Q: The target is a peptidase inhibitor family I36 protein from Saccharopolyspora.

Target sequence: MQQATKRWTGRGVALAVAAGAALTMGTIGTAQAATPGVFKLCSKGSYDSYATFPERGGFATFVVRSGTCQDFNYGGNGPERVDIVNADSDGVIGSVTYDGRAGLNIATVDGPSFYPF

Starting nanobody: EVQLLESGGGEVQPGGSLRLSCAASGFTFSDNYMSWYRQAPGKQREWVSVIKPDGRTNYAESVKGRFTISRDNAKNTLYLQMSSLRAEDTAVYYCARRRDGPGPVPPESWGQGTLVTVKP

The predicted pose of the binder on its target:
Amino acid sequence: MQQATKRWTGRGVALAVAAGAALTMGTIGTAQAATPGVFKLCSKGSYDSYATFPERGGFATFVVRSGTCQDFNYGGNGPERVDIVNADSDGVIGSVTYDGRAGLNIATVDGPSFYPF
Amino acid sequence: EVQLLESGGGEVQPGGSLRLSCAASGFTFSDNYMSWYRQAPGKQREWVSVIKPDGRTNYAESVKGRFTISRDNAKNTLYLQMSSLRAEDTAVYYCARRRDGPGPVPPESWGQGTLVTVKP
């Protein structure tokens, strides 16, 4: 009886709850455009990645494991260099300009290499 | 306070095998990326292999299939099993560690190295 599963009327209305995961997987982390204040790093190659912010005392992100993405809400009000690093070898792959007013999305790939998206 | 002490180097003939060890102390060994690097005379230090906290491993192309990295978390010891050694593998081999965490990048911790010499 599939209609029994629709008997949600008891909880407030709230199905608010559930959707959250739903909470919304469609809304969380799926935007292709960069989000102001956010540096997104996706590791799409066979290695793990991280980034360093030389102008912030050399601040390093957590490692982003191969096959995953991470959003780093680091703000910022202007352009700064960010170094993209192969976490397996600690080799710097290259550098990008991150402007926190616009945000930035980076994907690392085998090569090693990376591209903005 | 971090200490990394490599051992197991020596002279071998081409095609021979050696097992390197690195005894570690002063940090939580199991939570760190542990790596081997090497430096041949007159060359820059190069990455050889890594083993990660979750057990995944990776290797430089030049050693893939010949070298095997492993770790014993109970003994805080990192290993590199080297087989099918070639003259090009002659180098000082270094153990290194890197933590995962946000914040200023600390200097990498390195051992003093152990010499591997492959001679005909």

A: All structures and binding outcomes here are computed predictions, not measurements.

Q: With each chain numbered sequentially, what do the binder mutations Val50Arg in CDR2 and Arg98Lys in CDR3 do?

A: The pair underperforms the starting baseline by far in silico. Originally, Val50 rests against target Asp88, while Arg98 contacts target Tyr50, hydrogen-bonds to the Ala87 backbone and forms a salt bridge with Asp90. The variant cannot be placed reliably, so its contacts are unknown, and neither mutation can be blamed alone.

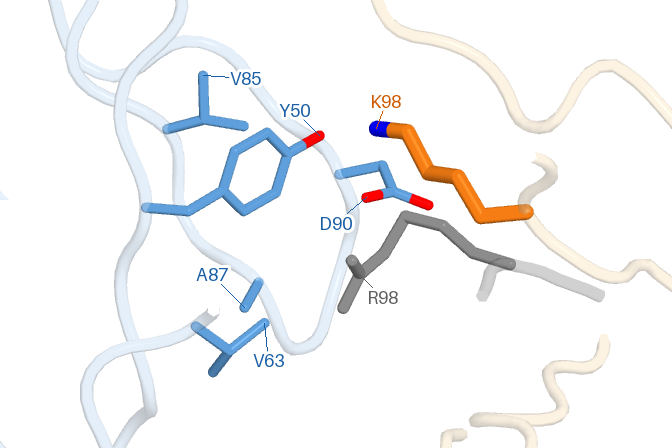
Arg98Lys overlaid on the earlier pose, with the old side chain gray, the new orange, and target residues including Tyr50, Ala87 and Asp90 blue. Each close-up shows one of several predicted models, with close polar atoms joined by dashes; a bond that most other predictions lack is treated as absent in the text.

Q: What about Val105Thr in CDR3?

A: It outperforms the baseline in silico and is carried forward. Valine sits against target Ala60, which threonine only grazes. A similarly sized polar side chain may suit a partly exposed spot, but the contacts don't explain the gain.

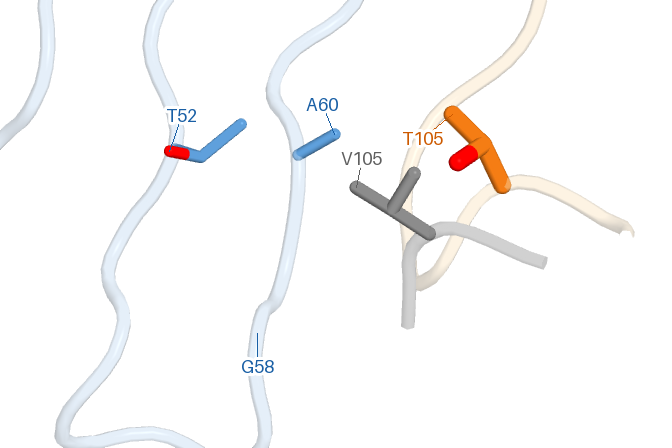
Val105Thr with target Thr52, Gly58 and Ala60.

Q: How does Tyr33Trp in CDR1 fare?

A: It comes out about level and is not kept. Tyrosine hydrogen-bonds to target Asp48 and touches Val63; tryptophan trades that bond for packing across Asp48, Val63 and Ala87. Binder Lys52 and Arg98 lose some packing, perhaps offsetting the broader ring's contribution.

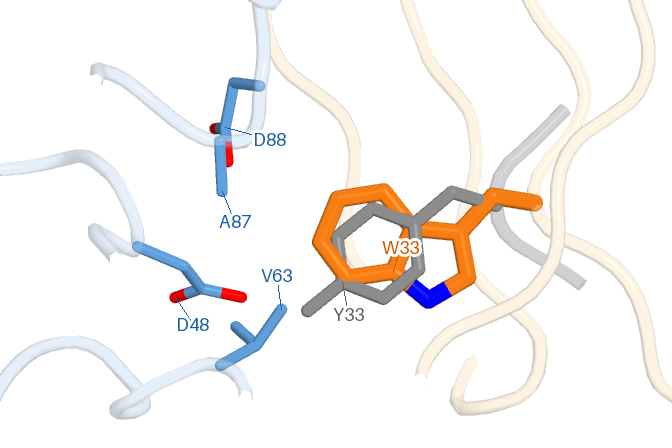
Tyr33Trp with target Asp48, Val63, Ala87 and Asp88.

Q: And Pro102Lys in CDR3?

A: This mutation underperforms in silico. Proline lies against target Phe59 and Phe62, whereas lysine only skims Ala60, Thr61 and Val63. The pose shifts, and binder Gly103 loses its backbone hydrogen bond with target Ala60. Proline's rigid ring may be holding this version of the loop in place.

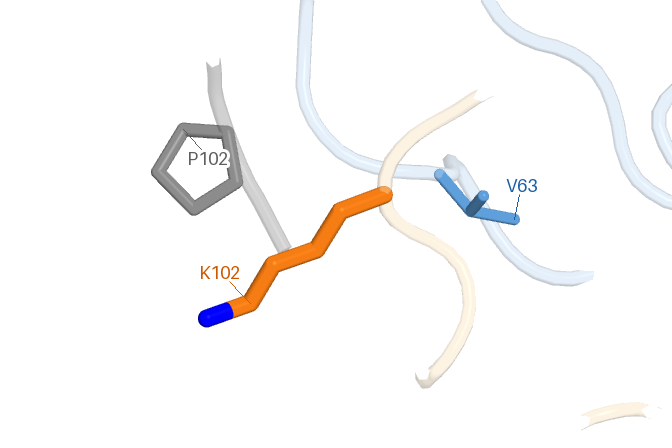
Pro102Lys near target Val63, with the old binder overlaid on the new pose.

Q: What happens with Asn58Val in CDR2?

A: In silico, it underperforms by a wide margin. Asparagine hydrogen-bonds to target Asp88. Valine still touches that residue but offers no side-chain donor, probably leaving the carboxylate partly covered and short of a partner.

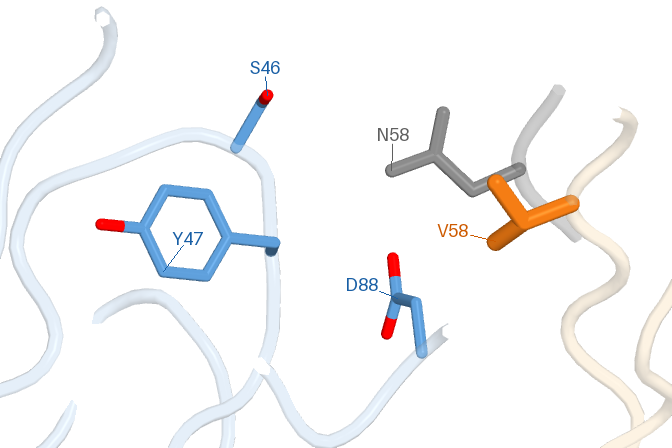
Asn58Val with target Ser46, Tyr47 and Asp88.

Q: What does Pro102Val do?

A: It underperforms the baseline in silico. Valine makes no lasting contact in place of proline's with target Phe59 and Phe62. As with lysine, the bond between binder Gly103 and target Ala60 disappears, again suggesting that proline supports this loop's shape.

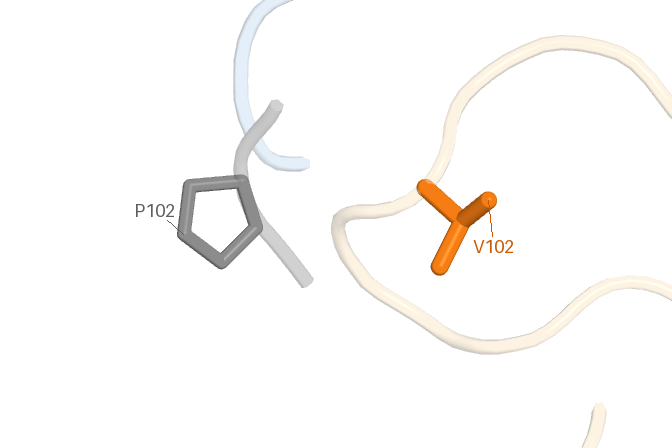
Pro102Val, with the old binder overlaid on the new pose.

Q: What if Tyr33Trp and Pro102Val come together with Glu108Lys in CDR3?

A: The combination outperforms in silico and becomes the baseline. Glu108 sits near the like-charged target Asp90, and lysine turns that pairing into a salt bridge. Trp33 covers target Asp48, Val63 and Ala87, while Val102 leaves the phenylalanines and just brushes Val63. Binder Gly101 gains a backbone bond with target Val63, and binder Pro104 meets Tyr50.

Since Tyr33Trp alone is neutral and Pro102Val alone is unfavorable, the charge reversal is the likeliest cause, though it is not tested by itself.

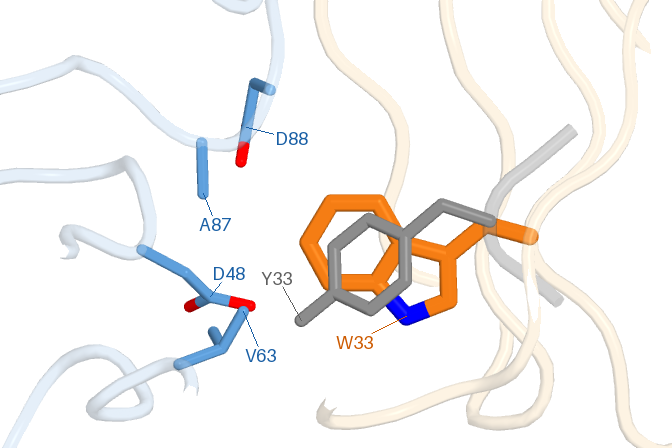
Tyr33Trp in this combination, with target Asp48, Val63, Ala87 and Asp88.

Q: How do Gly101Met and Pro104Tyr, both in CDR3, fare?

A: Together they outperform the baseline in silico, and both are kept. Methionine replaces glycine's backbone bond with side-chain packing against target Tyr50, Phe62 and Val63. Tyr104 only grazes target Gly58 and Ala60, giving up proline's closer fit against Tyr50 and Ala60.

Elsewhere, binder Gly103 regains its bond with target Ala60, Asn58 bonds to the target's Ser46 backbone, and Arg98 settles against target Asp90. Covering the hydrophobic patch plausibly helps, but this trial doesn't separate the mutations.

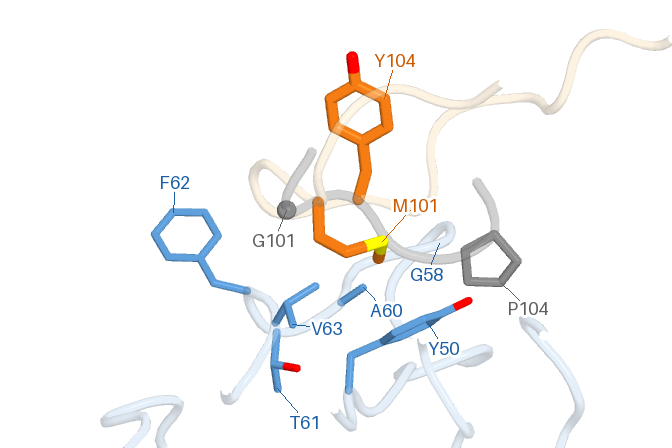
Gly101Met and Pro104Tyr with target residues including Tyr50, Ala60, Phe62 and Val63.

Q: What about Met101Tyr, Val102Ser and Gly103Ser in the same loop?

A: This set underperforms in silico. None of the new residues keeps a stable hold on the target, so methionine's hydrophobic packing, valine's light touch on Phe62 and glycine's bond with Ala60 all go. The loop may fit less well with a stiff ring and polar serines.

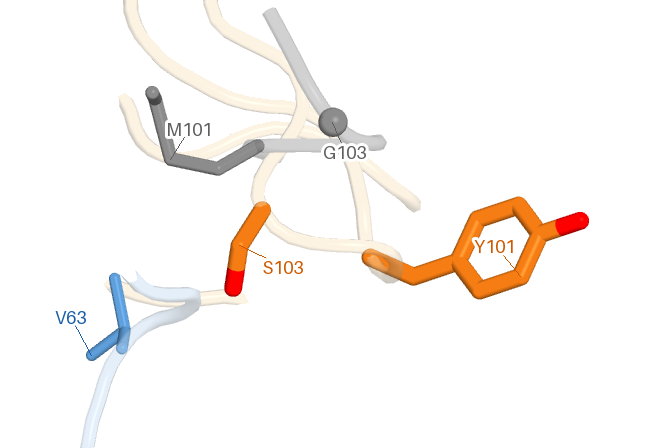
Met101Tyr and Gly103Ser near target Val63.

Q: And Arg56Lys in CDR2 with Thr105Pro in CDR3?

A: The variant underperforms heavily in silico. Arg56 forms a salt bridge with target Asp48 and lies against Arg65 despite their shared charge; the shorter lysine does neither. Pro105 fits more closely than threonine, against target Tyr50, Ala60 and Val63, but binder Asn58 and Arg98 lose their bonds to the target backbone. The added packing seems not to repay these polar losses, and either mutation could be responsible.

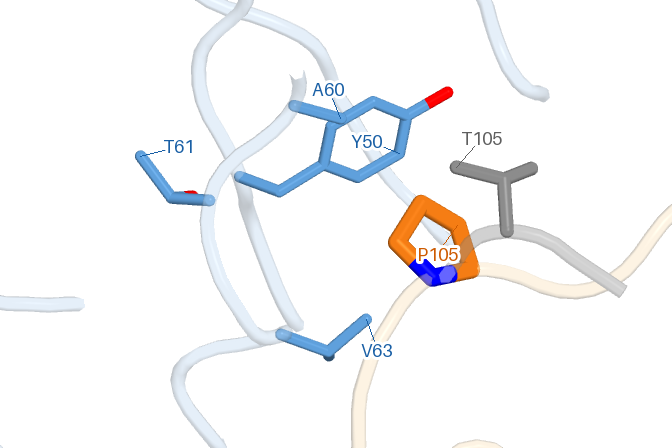
Thr105Pro with target Tyr50, Ala60, Thr61 and Val63.

Q: What comes of Asp100Glu in CDR3?

A: It roughly matches the baseline, which stays. Either acid only brushes target Val63, so the extra length appears to reach nothing useful.

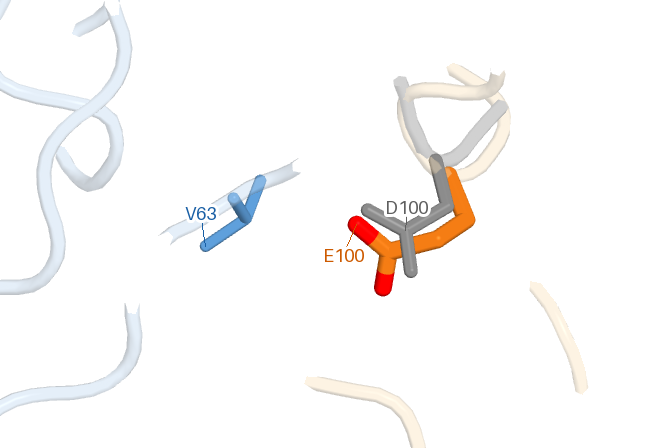
Asp100Glu beside target Val63.

Q: How about Asp100Glu combined with Met101Gly and Thr105Pro?

A: In silico, that combination underperforms. Glu100 has no lasting contact, and Pro105 merely skims target Tyr50 and Asp90. Gly101 bonds to the target's Val63 backbone but cannot cover the patch as methionine does. Binder Tyr37 and Asn58 also lose their bonds to target Ser89 and Ser46, respectively. Removing methionine is a plausible cause, though not an isolated one.

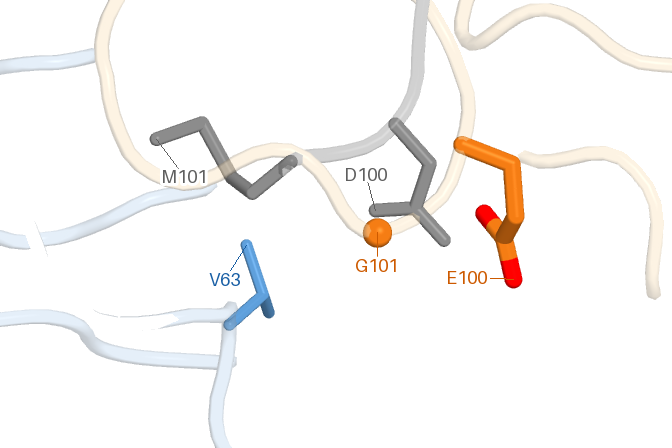
Met101Gly and Asp100Glu near target Val63.

Q: What do Trp33Gln in CDR1 and Asp54Lys in CDR2 do?

A: They underperform the baseline by a large margin in silico. Glutamine bonds to the target's Ala87 backbone but gives up tryptophan's broad packing, and binder Met101 loses target Val63. Asp54 lightly touches target Arg65, while lysine makes no stable contact. Lost ring surface and an added positive charge near Arg65 could both contribute.

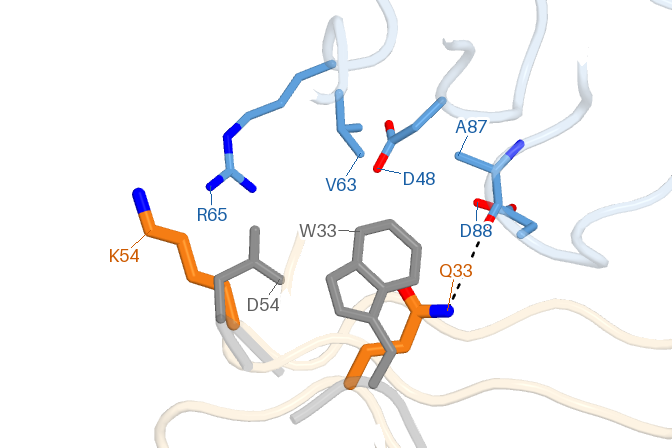
Trp33Gln and Asp54Lys with target residues including Asp48, Val63, Arg65 and Ala87.

Q: What about Val102Pro, which restores the starting residue?

A: The reversion underperforms in silico. Proline sits more closely against target Phe62 than valine does, but binder Met101 loses its packing with target Tyr50, Phe62 and Val63. The rigidity that seems to suit the earlier loop may now keep methionine from its patch.

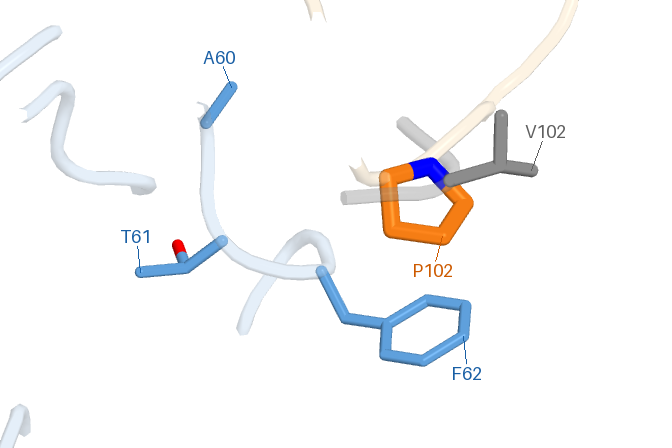
Val102Pro with target Ala60, Thr61 and Phe62.

Q: And Asn32Asp in CDR1 with Asp100Glu?

A: The outcome is essentially unchanged, and neither is kept. Binder position 32 has no lasting target contact either way, and position 100 still only grazes target Val63. Lys108 loses packing against target Asp90 but retains the salt bridge.

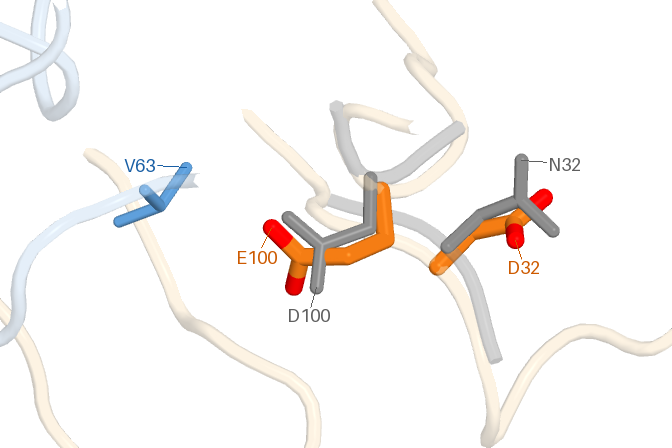
Asp100Glu and Asn32Asp, with target Val63.

Q: How do Met101Gly, Thr105Ile and Lys108Pro fare in CDR3?

A: They underperform the baseline in silico. Ile105 leans on target Tyr50 more than threonine does, and binder Arg99 reaches Val63. However, glycine gives up methionine's hydrophobic contacts, and proline removes lysine's salt bridge with target Asp90. Those losses probably outweigh the new packing.

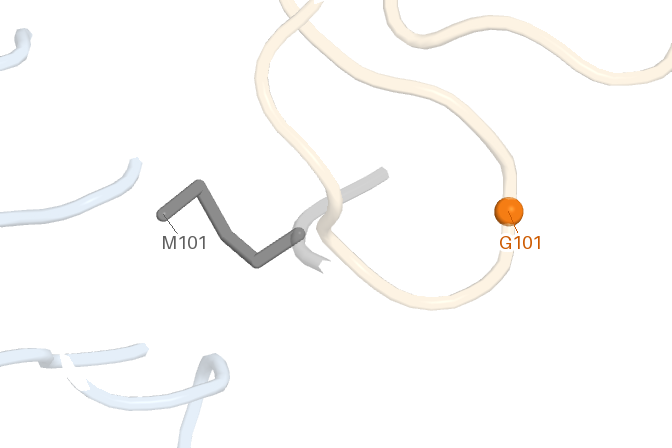
Met101Gly, with the old binder overlaid on the new pose.

Q: Which design is best overall?

A: The one carrying Tyr33Trp, Gly101Met, Pro102Val, Pro104Tyr, Val105Thr and Glu108Lys. It far outperforms the start in silico, with a confidently predicted interface.

Its sequence: EVQLLESGGGEVQPGGSLRLSCAASGFTFSDNWMSWYRQAPGKQREWVSVIKPDGRTNYAESVKGRFTISRDNAKNTLYLQMSSLRAEDTAVYYCARRRDMVGYTPPKSWGQGTLVTVKP

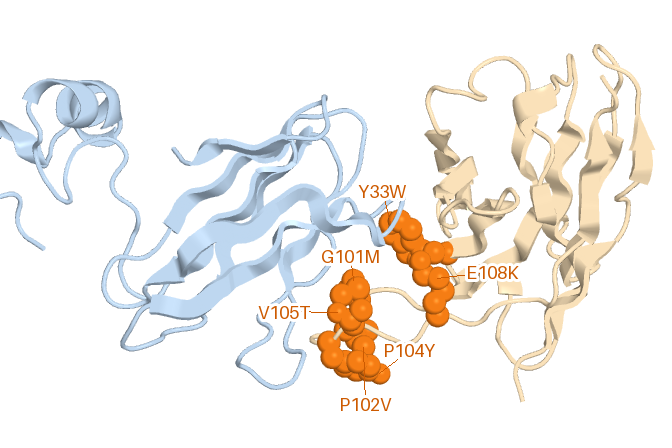
The whole final complex, with the target pale blue, the binder pale orange and side chains that differ from the start as orange spheres.

Q: What does this target want from a binder?

A: The predictions favor positive charges and hydrogen-bond donors facing the target's acids: binder Lys52 and Arg56 at Asp48, Lys52 and Asn58 at Asp88, and Arg98 and Lys108 at Asp90. Framework Tyr37 and Trp47, never varied here, add bonds to the target backbone at Ser89 and Asp88.

They also favor an aromatic ring at binder position 33, over target Val63 and Ala87, and a flexible hydrophobic side chain such as methionine at 101, against Tyr50, Phe62 and Val63. Binder Gly103 supplies a backbone bond to target Ala60, and threonine is preferred to valine at 105. Positions 32 and 100 tolerate the conservative mutations tried.

The predictions argue against valine at 58 and against proline at 102 once Met101 is present. Less certainly, because the evidence comes from combined mutations, they disfavor an acid at 108, a positive charge at 54, lysine in place of Arg56 or Arg98, and the removal of Met101.